# Reading an antibody interface on exodeoxyribonuclease 7 small subunit, edit by edit

The target is the small subunit of exodeoxyribonuclease 7 from Gemella: MSKENFETSLMNLEKIVAELESGKLSLEDSLERYKQGIDLIKNCNALIENAEKEVAKLTKDFKDNE

The starting antibody has a heavy chain (HC) and a light chain (LC), each numbered sequentially along the chain shown: VH: EVQLVESGGGLVQPGGSLRLSCEASEITVSSYDMNWVRQAPGKGLEWVSIIWLDGSTNYADSVKGRFTISRDNSKNTMYLQMNSLRAEDTAVYYCARLRSLSTVKFWGQGTLVTVSS VL: QSVLTQPPSVSAAPGQKVTISCSGSSSNIGRWDVSWYQQLPGTAPKLLIYDNNERASGIPDRFSGSKSGTSATLGITGLQTGDEADYYCGTFDYILFHLVFGGGTKLTVL

Computed backbone of the complex, before any changes:
């Protein structure tokens, strides 16, 4: 289960958004932080998609065994 | 120029402890996901540990329970506390700053840990 | 075993070209950008290629990268003796939740 990984990604994304909103970063640091945020969103989406596939597989297996 | 300087390596007996340090210049350690990556002699790169922006940590299964990553923001330094050392922990240890989750932008020069019985 | 698979070695004469492959899975290369690192003898790794095909600062254009499916390729043309090094691919794996690397490829220029 990747619940902890999902929560880690969300909490770190929240910190990245706060850093970007602060206005204190240089342009270069802002672009790198933005890339990190995009990666964390991408990771969250991957974890959700994987969980959806697992649910679909379990549902199919259940129906096929009936 | 960003520089990462590791220190604290050395020769230690199995079961011993060492603390590695990675001092950063021109970047703030707490503003980036910082990692330890090691390389056993003649072998490839192996991820060891990460400390995330929010301070949470993850470890490779091979070191979990024995190693602790931490940082001291007042010294701009990341640490790796290594306890219960084993021969297989013998490696050069690099600190690594990510550009992104998939990319290390800056590597330190490494510090050698030798665990010899 | 490394998470990503690379050939242990490749070789070619000066001036020739080589490719180095990196094979992964849907949880890593299939979803994430690939990076390549050069490790000259006795030195730390350094970033060579990022975002699959972007050269790091100061890297000449005879180094190139590409990605297709769950595999990535580093290309080196105009080989020089100074290119003798170990080359590592790296990426993120969302199941393992960390950086993963290939086992490394030793390039020999003969």
């Amino acid at each position: 289960m990747s619940k902890e990984n999902f929560e880690t990604s969300l909490m770190n994304l929240e910190k990245i958004v706060a850093e970007l909103e602060s206005g204190k970063l240089s342009l270069e640091d802002s672009l790198e932080r933005y890339k990190q945020g995009i990666d964390l969103i991408k990771n969250c989406n991957a974890l959700i998609e994987n969980a959806e596939k697992e649910v679909a597989k379990l549902t199919k297996d259940f129906k096929d065994n009936e | 120029e960003v520089q990462l300087v590791e220190s604290g390596g050395g020769l230690v007996q199995p079961g011993g402890s060492l603390r590695l340090s990675c001092e950063a210049s021109e970047i703030t350690v707490s503003s980036y996901d910082m990692n330890w990556v090691r390389q056993a002699p003649g072998k490839g790169l192996e991820w060891v540990s990460i400390i995330w922006l929010d301070g949470s940590t993850n470890y490779a299964d091979s070191v979990k329970g024995r190693f602790t990553i931490s940082r001291d923001n007042s010294k701009n330094t990341m640490y790796l506390q290594m306890n219960s050392l084993r021969a297989e922990d013998t490696a050069v240890y690099y600190c690594a700053r990510l550009r992104s989750l998939s990319t290390v932008k800056f590597w330190g020069q490494g510090t050698l840990v030798t665990v010899s019985s | 075993q490394s998470v990503l698979t690379q050939p242990p070695s490749v070789s070619a004469a000066p001036g020739q070209k080589v490719t180095i492959s990196c094979s992964g899975s849907s949880s890593n290369i299939g979803r994430w950008d690939v990076s390549w690192y050069q490790q000259l003898p006795g030195t730390a790794p350094k970033l060579l290629i990022y975002d699959n095909n972007e050269r790091a600062s100061g890297i000449p254009d005879r180094f190139s990268g590409s990605k297709s499916g769950t595999s990535a390729t580093l290309g080196i043309t105009g080989l020089q003796t100074g290119d003798e090094a170990d080359y590592y691919c790296g990426t993120f794996d969302y199941i393992l939740f960390h950086l993963v690397f290939g086992g490394g490829t030793k390039l020999t220029v003969l």

The structures are modelled, and every effect on binding described here comes from computation at the interface, not from an experiment.

Round 1. Each round edits the working design, meaning the best so far, which begins as the starting antibody. This one combines HC W52G, LC D51S and LC F97N. In CDR-H2, W52 packs against target T8 and N12. In CDR-L2, D51 makes only slight contact with target K35. In CDR-L3, F97 packs against target N5, T8 and N43. The predicted effect is negative, so the working design is unchanged. None of the three new residues has a reliable modelled placement. Two large aromatic side chains are lost at once, which probably costs packing, but the shares of the three edits can't be separated.

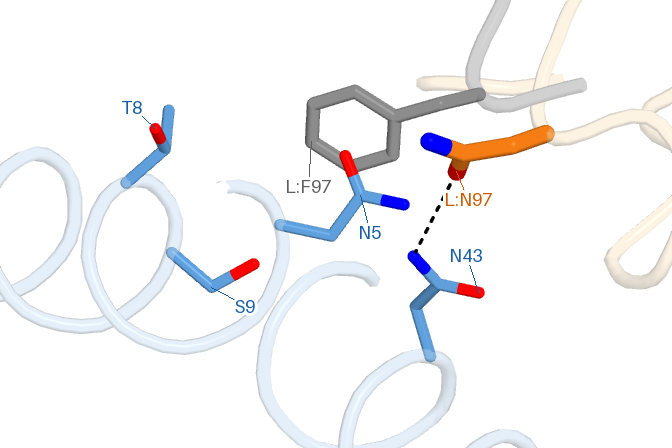
LC F97N near target N5, T8, S9 and N43, with the old side chain in gray, the new one in orange and the target's residues in blue. The close-ups each come from a single predicted structure, whose polar contacts are dashed; the text counts only contacts that most of the models share.

Round 2. The edit is HC K105R, in CDR-H3. K105 forms salt bridges with target E28 and E32. Predicted affinity is lower with arginine, and lysine stays. R105 has no steady contact with the target in the model, and HC W52 also loses its packing on N12. Both side chains are positive, so charge alone can't explain the drop. The likelier reason is that arginine's bulkier head group fits less well here.

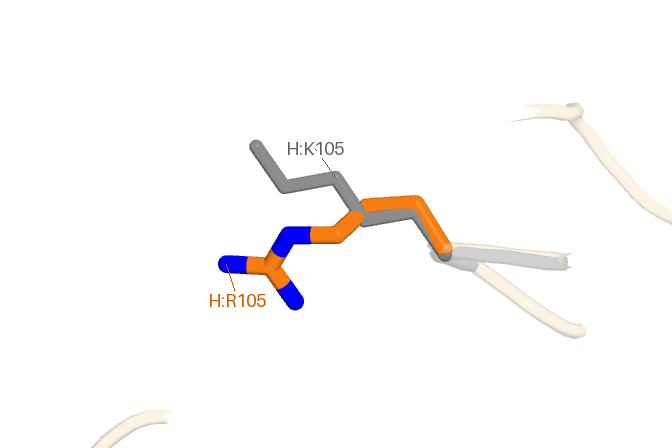
HC K105R, with the old binder laid onto the new pose and no target residue close enough to be drawn.

Round 3. Three edits arrive together: HC L101K, LC F92Y and LC F97Y. In CDR-H3, L101 packs on target D39 and makes a backbone H-bond to it. In CDR-L3, F92 lightly touches target N43, while F97 has the packing on N5, T8 and N43 described above. The variant ranks far lower, and none of the edits is kept. The model places none of the new side chains reliably, so the contacts don't show which edit does the damage. Swapping a greasy leucine for a charged lysine is the most drastic change in chemistry, but that is only a suspicion.

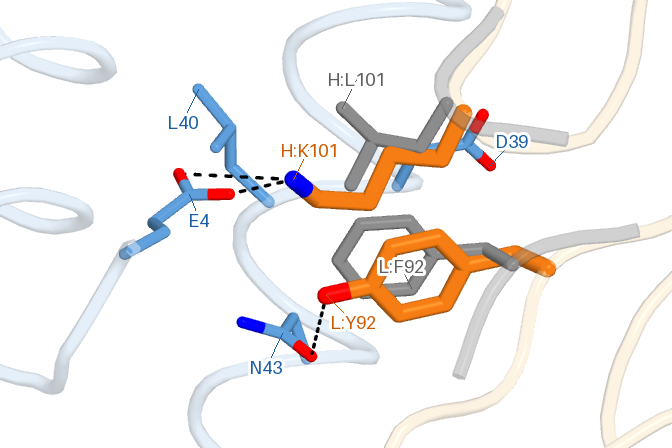
HC L101K and LC F92Y near target E4, D39, L40 and N43.

Round 4. The edit is HC D54N, in CDR-H2. D54 sits against target N12, packing on it and forming H-bonds with both its backbone and its side chain. The predicted effect is neutral, and the working design keeps D54. N54 repeats every one of those contacts and adds packing on K15, while salt bridges elsewhere, from HC K105 to E28 and from LC D33 to K35, drop out of the model. Asparagine is about the same size as aspartate and also polar, which probably explains why it can stand in.

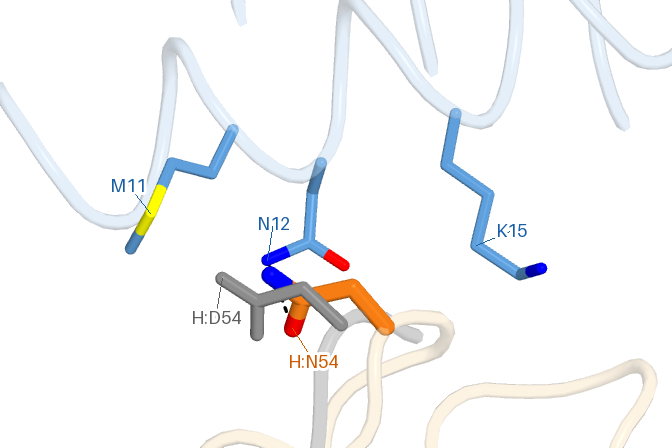
HC D54N near target M11, N12 and K15.

Round 5. The edit is LC Y94F, in CDR-L3, which removes one hydroxyl group. Y94 packs on target A46. There is no clear predicted change, so tyrosine remains. F94 still packs on A46 and also reaches N50. Elsewhere the model trades several contacts, gaining some packing and losing the same two salt bridges as in round 4. The tyrosine hydroxyl has no listed contact with the target, so losing it probably matters little.

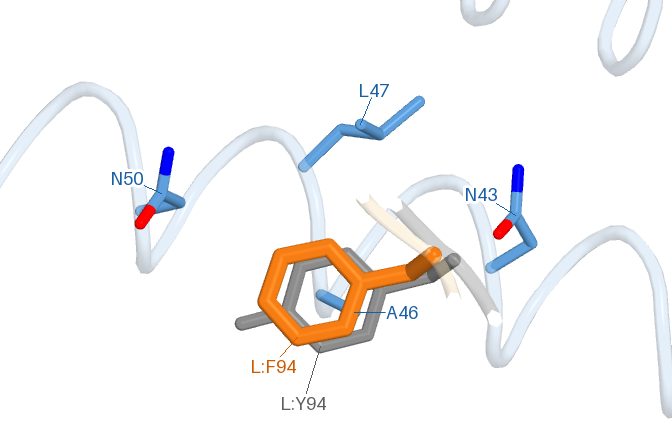
LC Y94F near target N43, A46, L47 and N50.

Round 6. The edit is HC R99Y, in CDR-H3. R99 lies close to target K35, one positive charge beside another. The variant ranks higher, and Y99 is carried forward into the working design. The tyrosine packs on both E32 and K35. The likely reason is that an unfavorable pairing of like charges disappears and an aromatic ring takes its place, able to lie against the carbon chains of its neighbors.

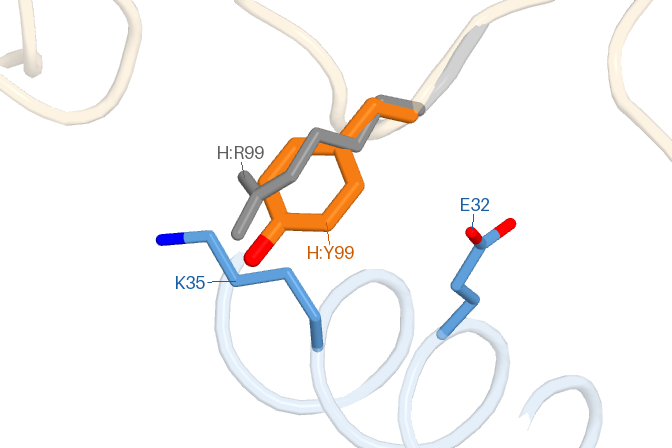
HC R99Y near target E32 and K35.

Round 7. The light chain takes three edits: D33Q in CDR-L1, with Y94W and F97T in CDR-L3. D33 forms a salt bridge with target K35, Y94 packs on A46, and F97 packs on N5, T8 and N43. Predicted affinity is much lower, and all three edits are dropped. Q33 now H-bonds to K42 instead of pairing with K35. W94 packs on A46, L47 and N50 and makes a backbone H-bond to N5, while T97 keeps contact with N5 alone. With some contacts gained and others lost, the model doesn't account for so large a fall, or say which edit causes it.

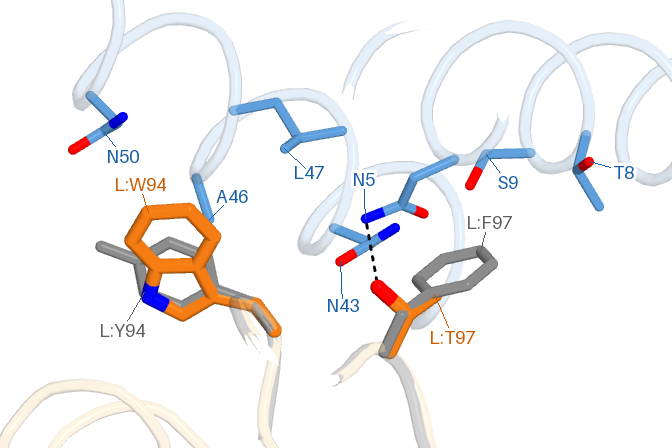
LC Y94W and LC F97T near target N5, T8, S9, N43, A46, L47 and N50.

Round 8. The edit is LC F97Y by itself, one of the three changes from round 3. F97 still packs on target N5, T8 and N43. The predicted effect is negative, and phenylalanine stays. Y97 keeps its packing on N5 and N43 and gains an H-bond to S9, but its packing on T8 is gone. The added hydroxyl probably disturbs the fit of the ring by more than the new H-bond repays.

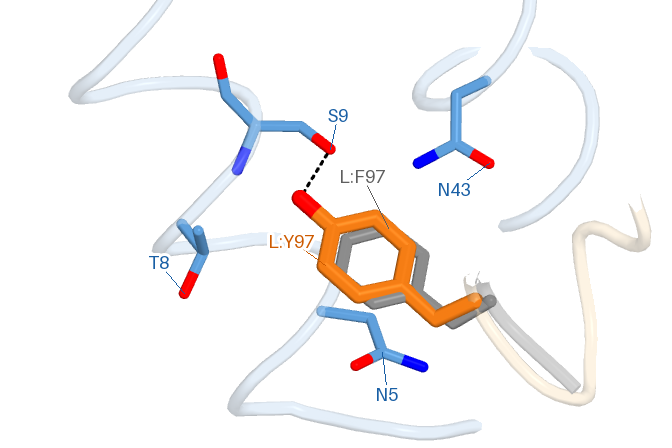
LC F97Y near target N5, T8, S9 and N43.

Round 9. HC position 54 is edited again, this time as D54T. As before, D54 packs on target N12 and H-bonds to its backbone and side chain. The variant ranks level with the working design, which stays as it is. T54 retains both kinds of H-bond to N12 and packs on M11, N12 and K15. Together with round 4, this suggests that the position needs a small side chain able to H-bond, and that a negative charge is optional.

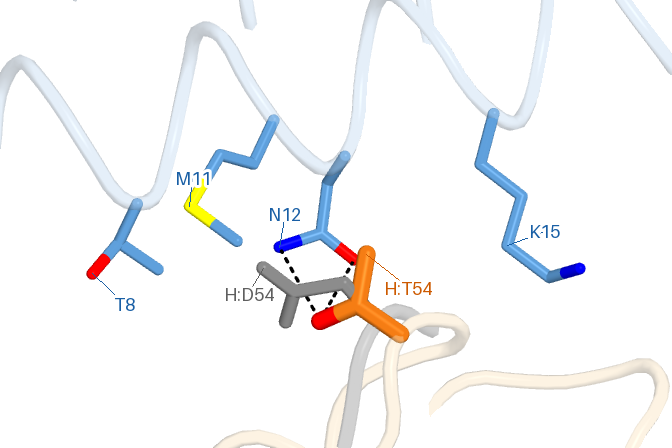
HC D54T near target T8, M11, N12 and K15.

Round 10. The edit is LC W32F, in CDR-L1, which exchanges a large aromatic side chain for a smaller one. W32 packs on target D39, K42 and N43. Predicted affinity is higher, and F32 joins the working design. The phenylalanine still packs on K42 and N43 but gives up D39, which now receives an H-bond contact from HC S100. A plausible reading is that the smaller ring keeps the useful packing and eases crowding around D39.

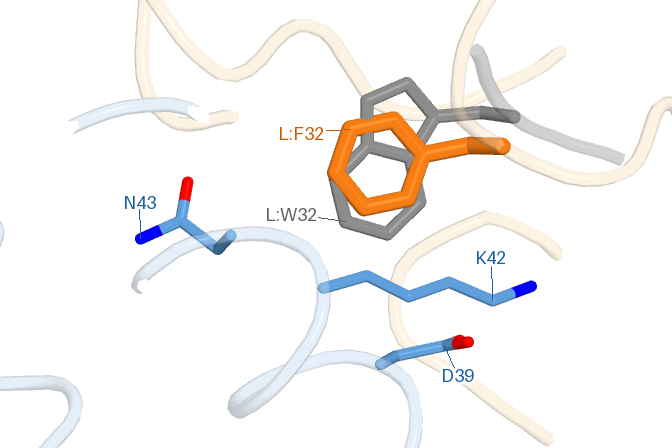
LC W32F near target D39, K42 and N43.

Round 11. The edits are HC S31I, HC Y99D and LC Y94W. In CDR-H1, S31 makes a backbone H-bond to target R33. Y99, from round 6, packs on E32 and K35, and LC Y94 packs on A46. The variant ranks far lower, and the working design is untouched. No new side chain is placed with confidence, so the contacts offer no firm explanation. An aspartate at HC 99 would bring negative charge near E32, which may contribute, but this round can't isolate it.

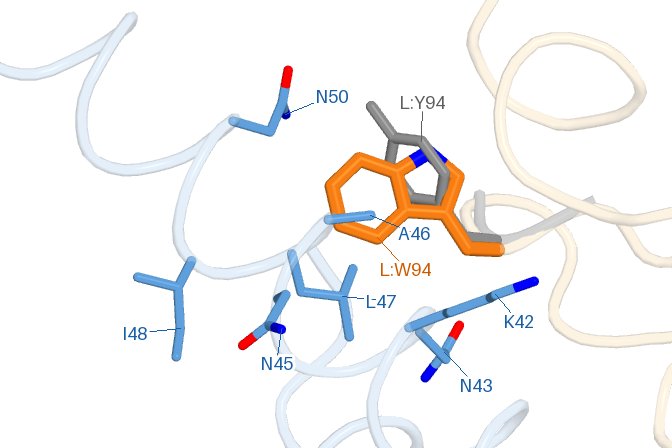
LC Y94W, with the variant laid onto the earlier design's pose, near target K42, N43, N45, A46, L47, I48 and N50.

Round 12. The edits are HC S30D, HC Y99R and LC F97N. S30, in CDR-H1, has no steady contact with the target. Y99 packs on target E32 and K35, and the edit restores the arginine of the starting design. F97 packs on N5, T8 and N43. The predicted effect is negative, and nothing is carried forward. D30 remains without steady contact. R99 packs on K35 only, and N97 H-bonds to N5 and N43 but loses T8. The return of a positive charge beside K35 probably hurts, in line with round 6, though the other two edits may share the blame.

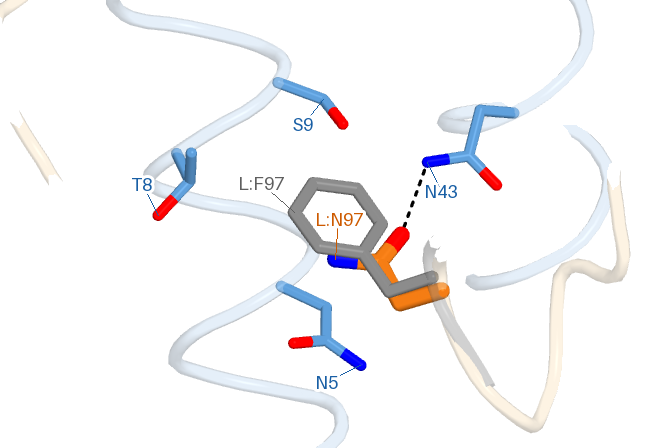
LC F97N near target N5, T8, S9 and N43.

Round 13. LC Y94F is tried again, now with HC Y99 and LC F32 in the working design. Y94 still packs on target A46. Once more the prediction barely moves, and tyrosine is kept. F94 packs on A46 and N50, as it did in round 5. The same inference holds: the ring seems to do the work here, and the hydroxyl adds little.

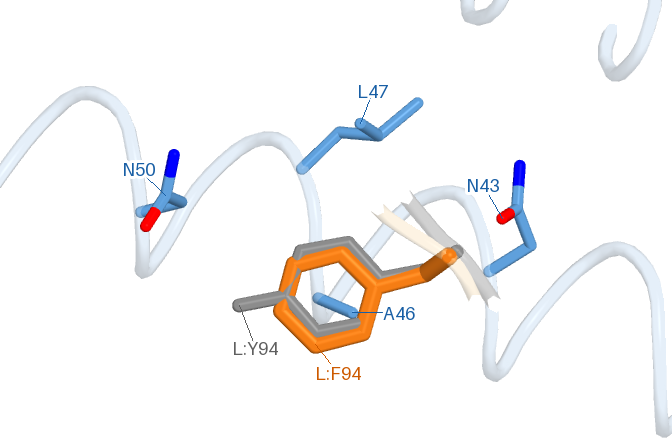
LC Y94F near target N43, A46, L47 and N50.

Round 14. The edits are HC D33F, LC I95R and LC F97G. In CDR-H1, D33 only grazes target Q36. In CDR-L3, I95 only grazes N5, while F97 packs on N5, T8 and N43. The variant ranks higher, and all three edits enter the working design. F33 packs on N12, I16 and Q36, R95 H-bonds to N50, and G97 keeps just a light touch on N5. Backbone H-bonds also appear from HC Y99 to Q36 and from LC Y94 to N5. A nonpolar ring against I16 is a likely source of the gain, but the three edits came as a group and the credit can't be divided.

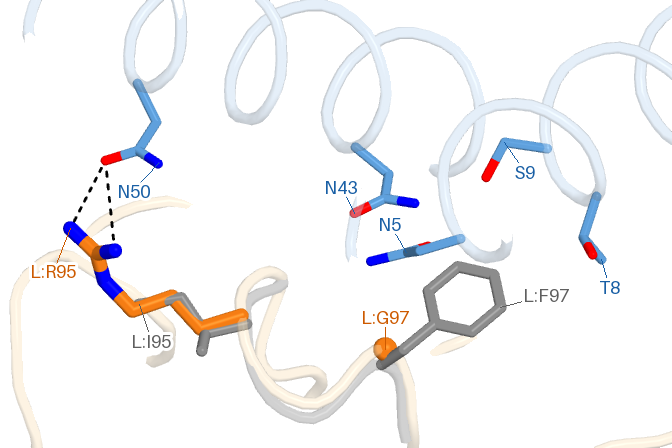
LC F97G and LC I95R near target N5, T8, S9, N43 and N50.

Round 15. The edit is HC F33K, at a position changed one round earlier. F33 packs on target N12, I16 and Q36. Predicted affinity is much lower, and phenylalanine stays. The model finds no reliable placement for K33. A charged, flexible chain is probably a poor replacement for a nonpolar ring beside I16. This single edit shows that the working design depends on what occupies HC 33, although it doesn't prove that D33F alone produced the gain in round 14.

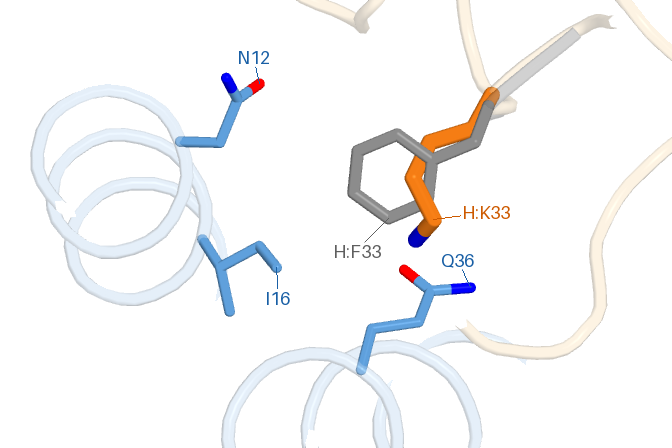
HC F33K, with the variant laid onto the earlier design's pose, near target N12, I16 and Q36.

Round 16. The edits are HC S31Q, HC L53I and LC H98G. S31 makes a backbone H-bond to target R33. In CDR-H2, L53 makes a backbone H-bond to N12 and packs on K15 and I16. H98, in CDR-L3, has no steady contact with the target. The variant ranks lower, and the working design stands. Q31 and I53 keep their backbone H-bonds, I53 loses its packing on K15, and G98 still touches nothing steadily. A few contacts even appear elsewhere, so the contacts don't really explain the decline.

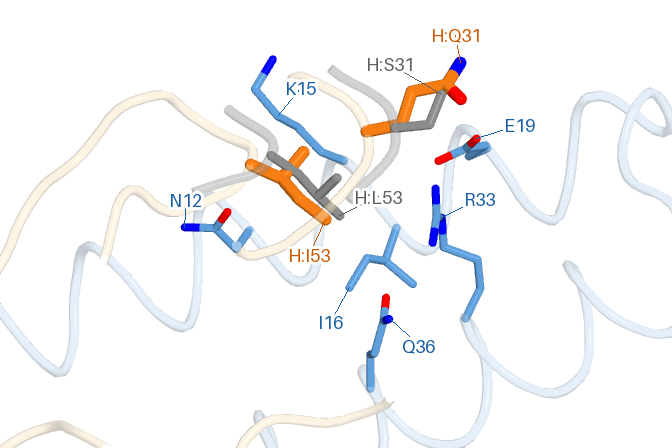
HC L53I and HC S31Q near target N12, K15, I16, E19, R33 and Q36.

Round 17. The edit is LC F92L, in CDR-L3. F92 packs on target N43. The predicted effect is close to zero, and phenylalanine remains. L92 has only light contact with D39 and N43, while HC W52 gains packing on L40. Leucine is also nonpolar, and the contact it replaces is a small one, which may be why the exchange costs so little.

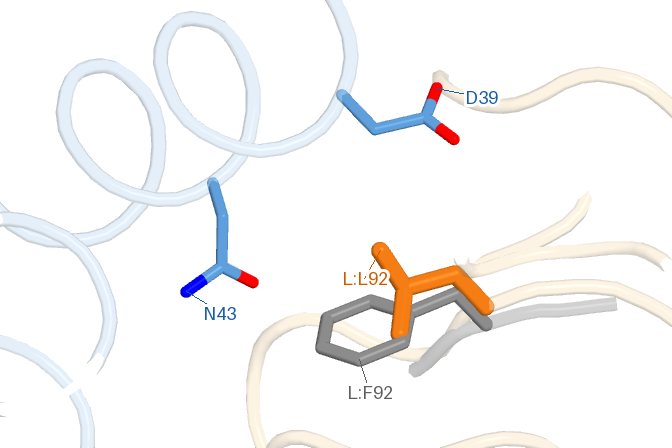
LC F92L near target D39 and N43.

Round 18. The edit is HC Y99D, now without the companions it had in round 11. Y99 packs on target E32 and K35 and makes a backbone H-bond to Q36. The predicted effect is negative, and tyrosine is kept. D99 merely brushes Q36. HC S100 loses its packing on K35, and HC K105 loses its salt bridges with E28 and E32. The small, negative side chain probably can't replace the ring's packing and is poorly suited to a place beside E32.

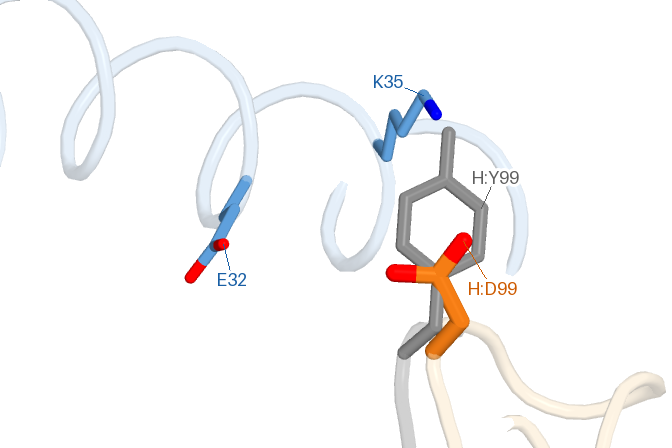
HC Y99D near target E32 and K35.

The overall best is the working design from round 14, which ranks far higher than the starting antibody. It carries HC D33F, HC R99Y, LC W32F, LC I95R and LC F97G: VH: EVQLVESGGGLVQPGGSLRLSCEASEITVSSYFMNWVRQAPGKGLEWVSIIWLDGSTNYADSVKGRFTISRDNSKNTMYLQMNSLRAEDTAVYYCARLYSLSTVKFWGQGTLVTVSS VL: QSVLTQPPSVSAAPGQKVTISCSGSSSNIGRFDVSWYQQLPGTAPKLLIYDNNERASGIPDRFSGSKSGTSATLGITGLQTGDEADYYCGTFDYRLGHLVFGGGTKLTVL

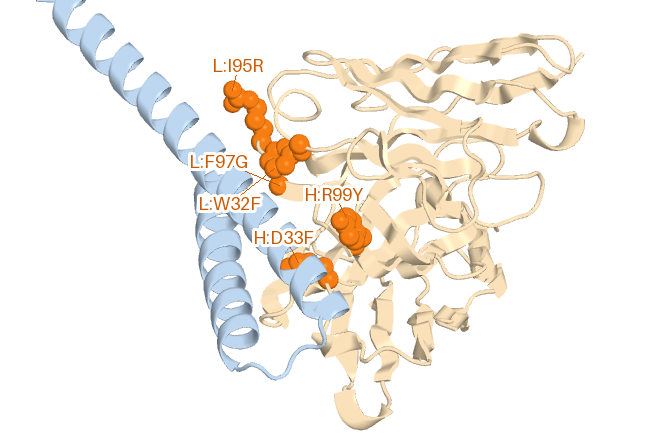
The whole final complex, with the target in pale blue, the binder in pale orange and the side chains that differ from the start as orange spheres.

What does this target want from a binder? The predictions favor a heavy chain that sets aromatic rings among the target's charged and polar helix residues. At HC 99, tyrosine against E32 and K35 ranks above both arginine and aspartate, so a charge of either sign is best avoided there. At HC 33, phenylalanine suits the patch formed by N12, I16 and Q36, and lysine is strongly disfavored.

Charge does seem to help where it meets its opposite. HC K105 pairs with E28 and E32, and even the switch to arginine ranks lower, so matching the sign is not enough. HC R97 with E32 and LC R31 with E49 look similar in the model, but neither was edited. HC 54 calls for a small polar residue that can H-bond to N12, with aspartate, asparagine and threonine predicted to be equivalent.

On the light chain, position 32 favors phenylalanine over the larger tryptophan. Position 94 accepts tyrosine or phenylalanine against A46, while tryptophan appears only in groups that rank far lower and was never tested alone. Position 92 tolerates phenylalanine or leucine. Position 97 is less settled: tyrosine alone ranks below phenylalanine, yet glycine belongs to the best design, where it arrived alongside HC F33 and LC R95. Whether glycine or the arginine reaching N50 helps by itself remains open.

The same caution covers HC W52, HC L101 and LC D33. Groups of edits that change them rank lower, but no round isolates them, so the safer course is to leave them alone.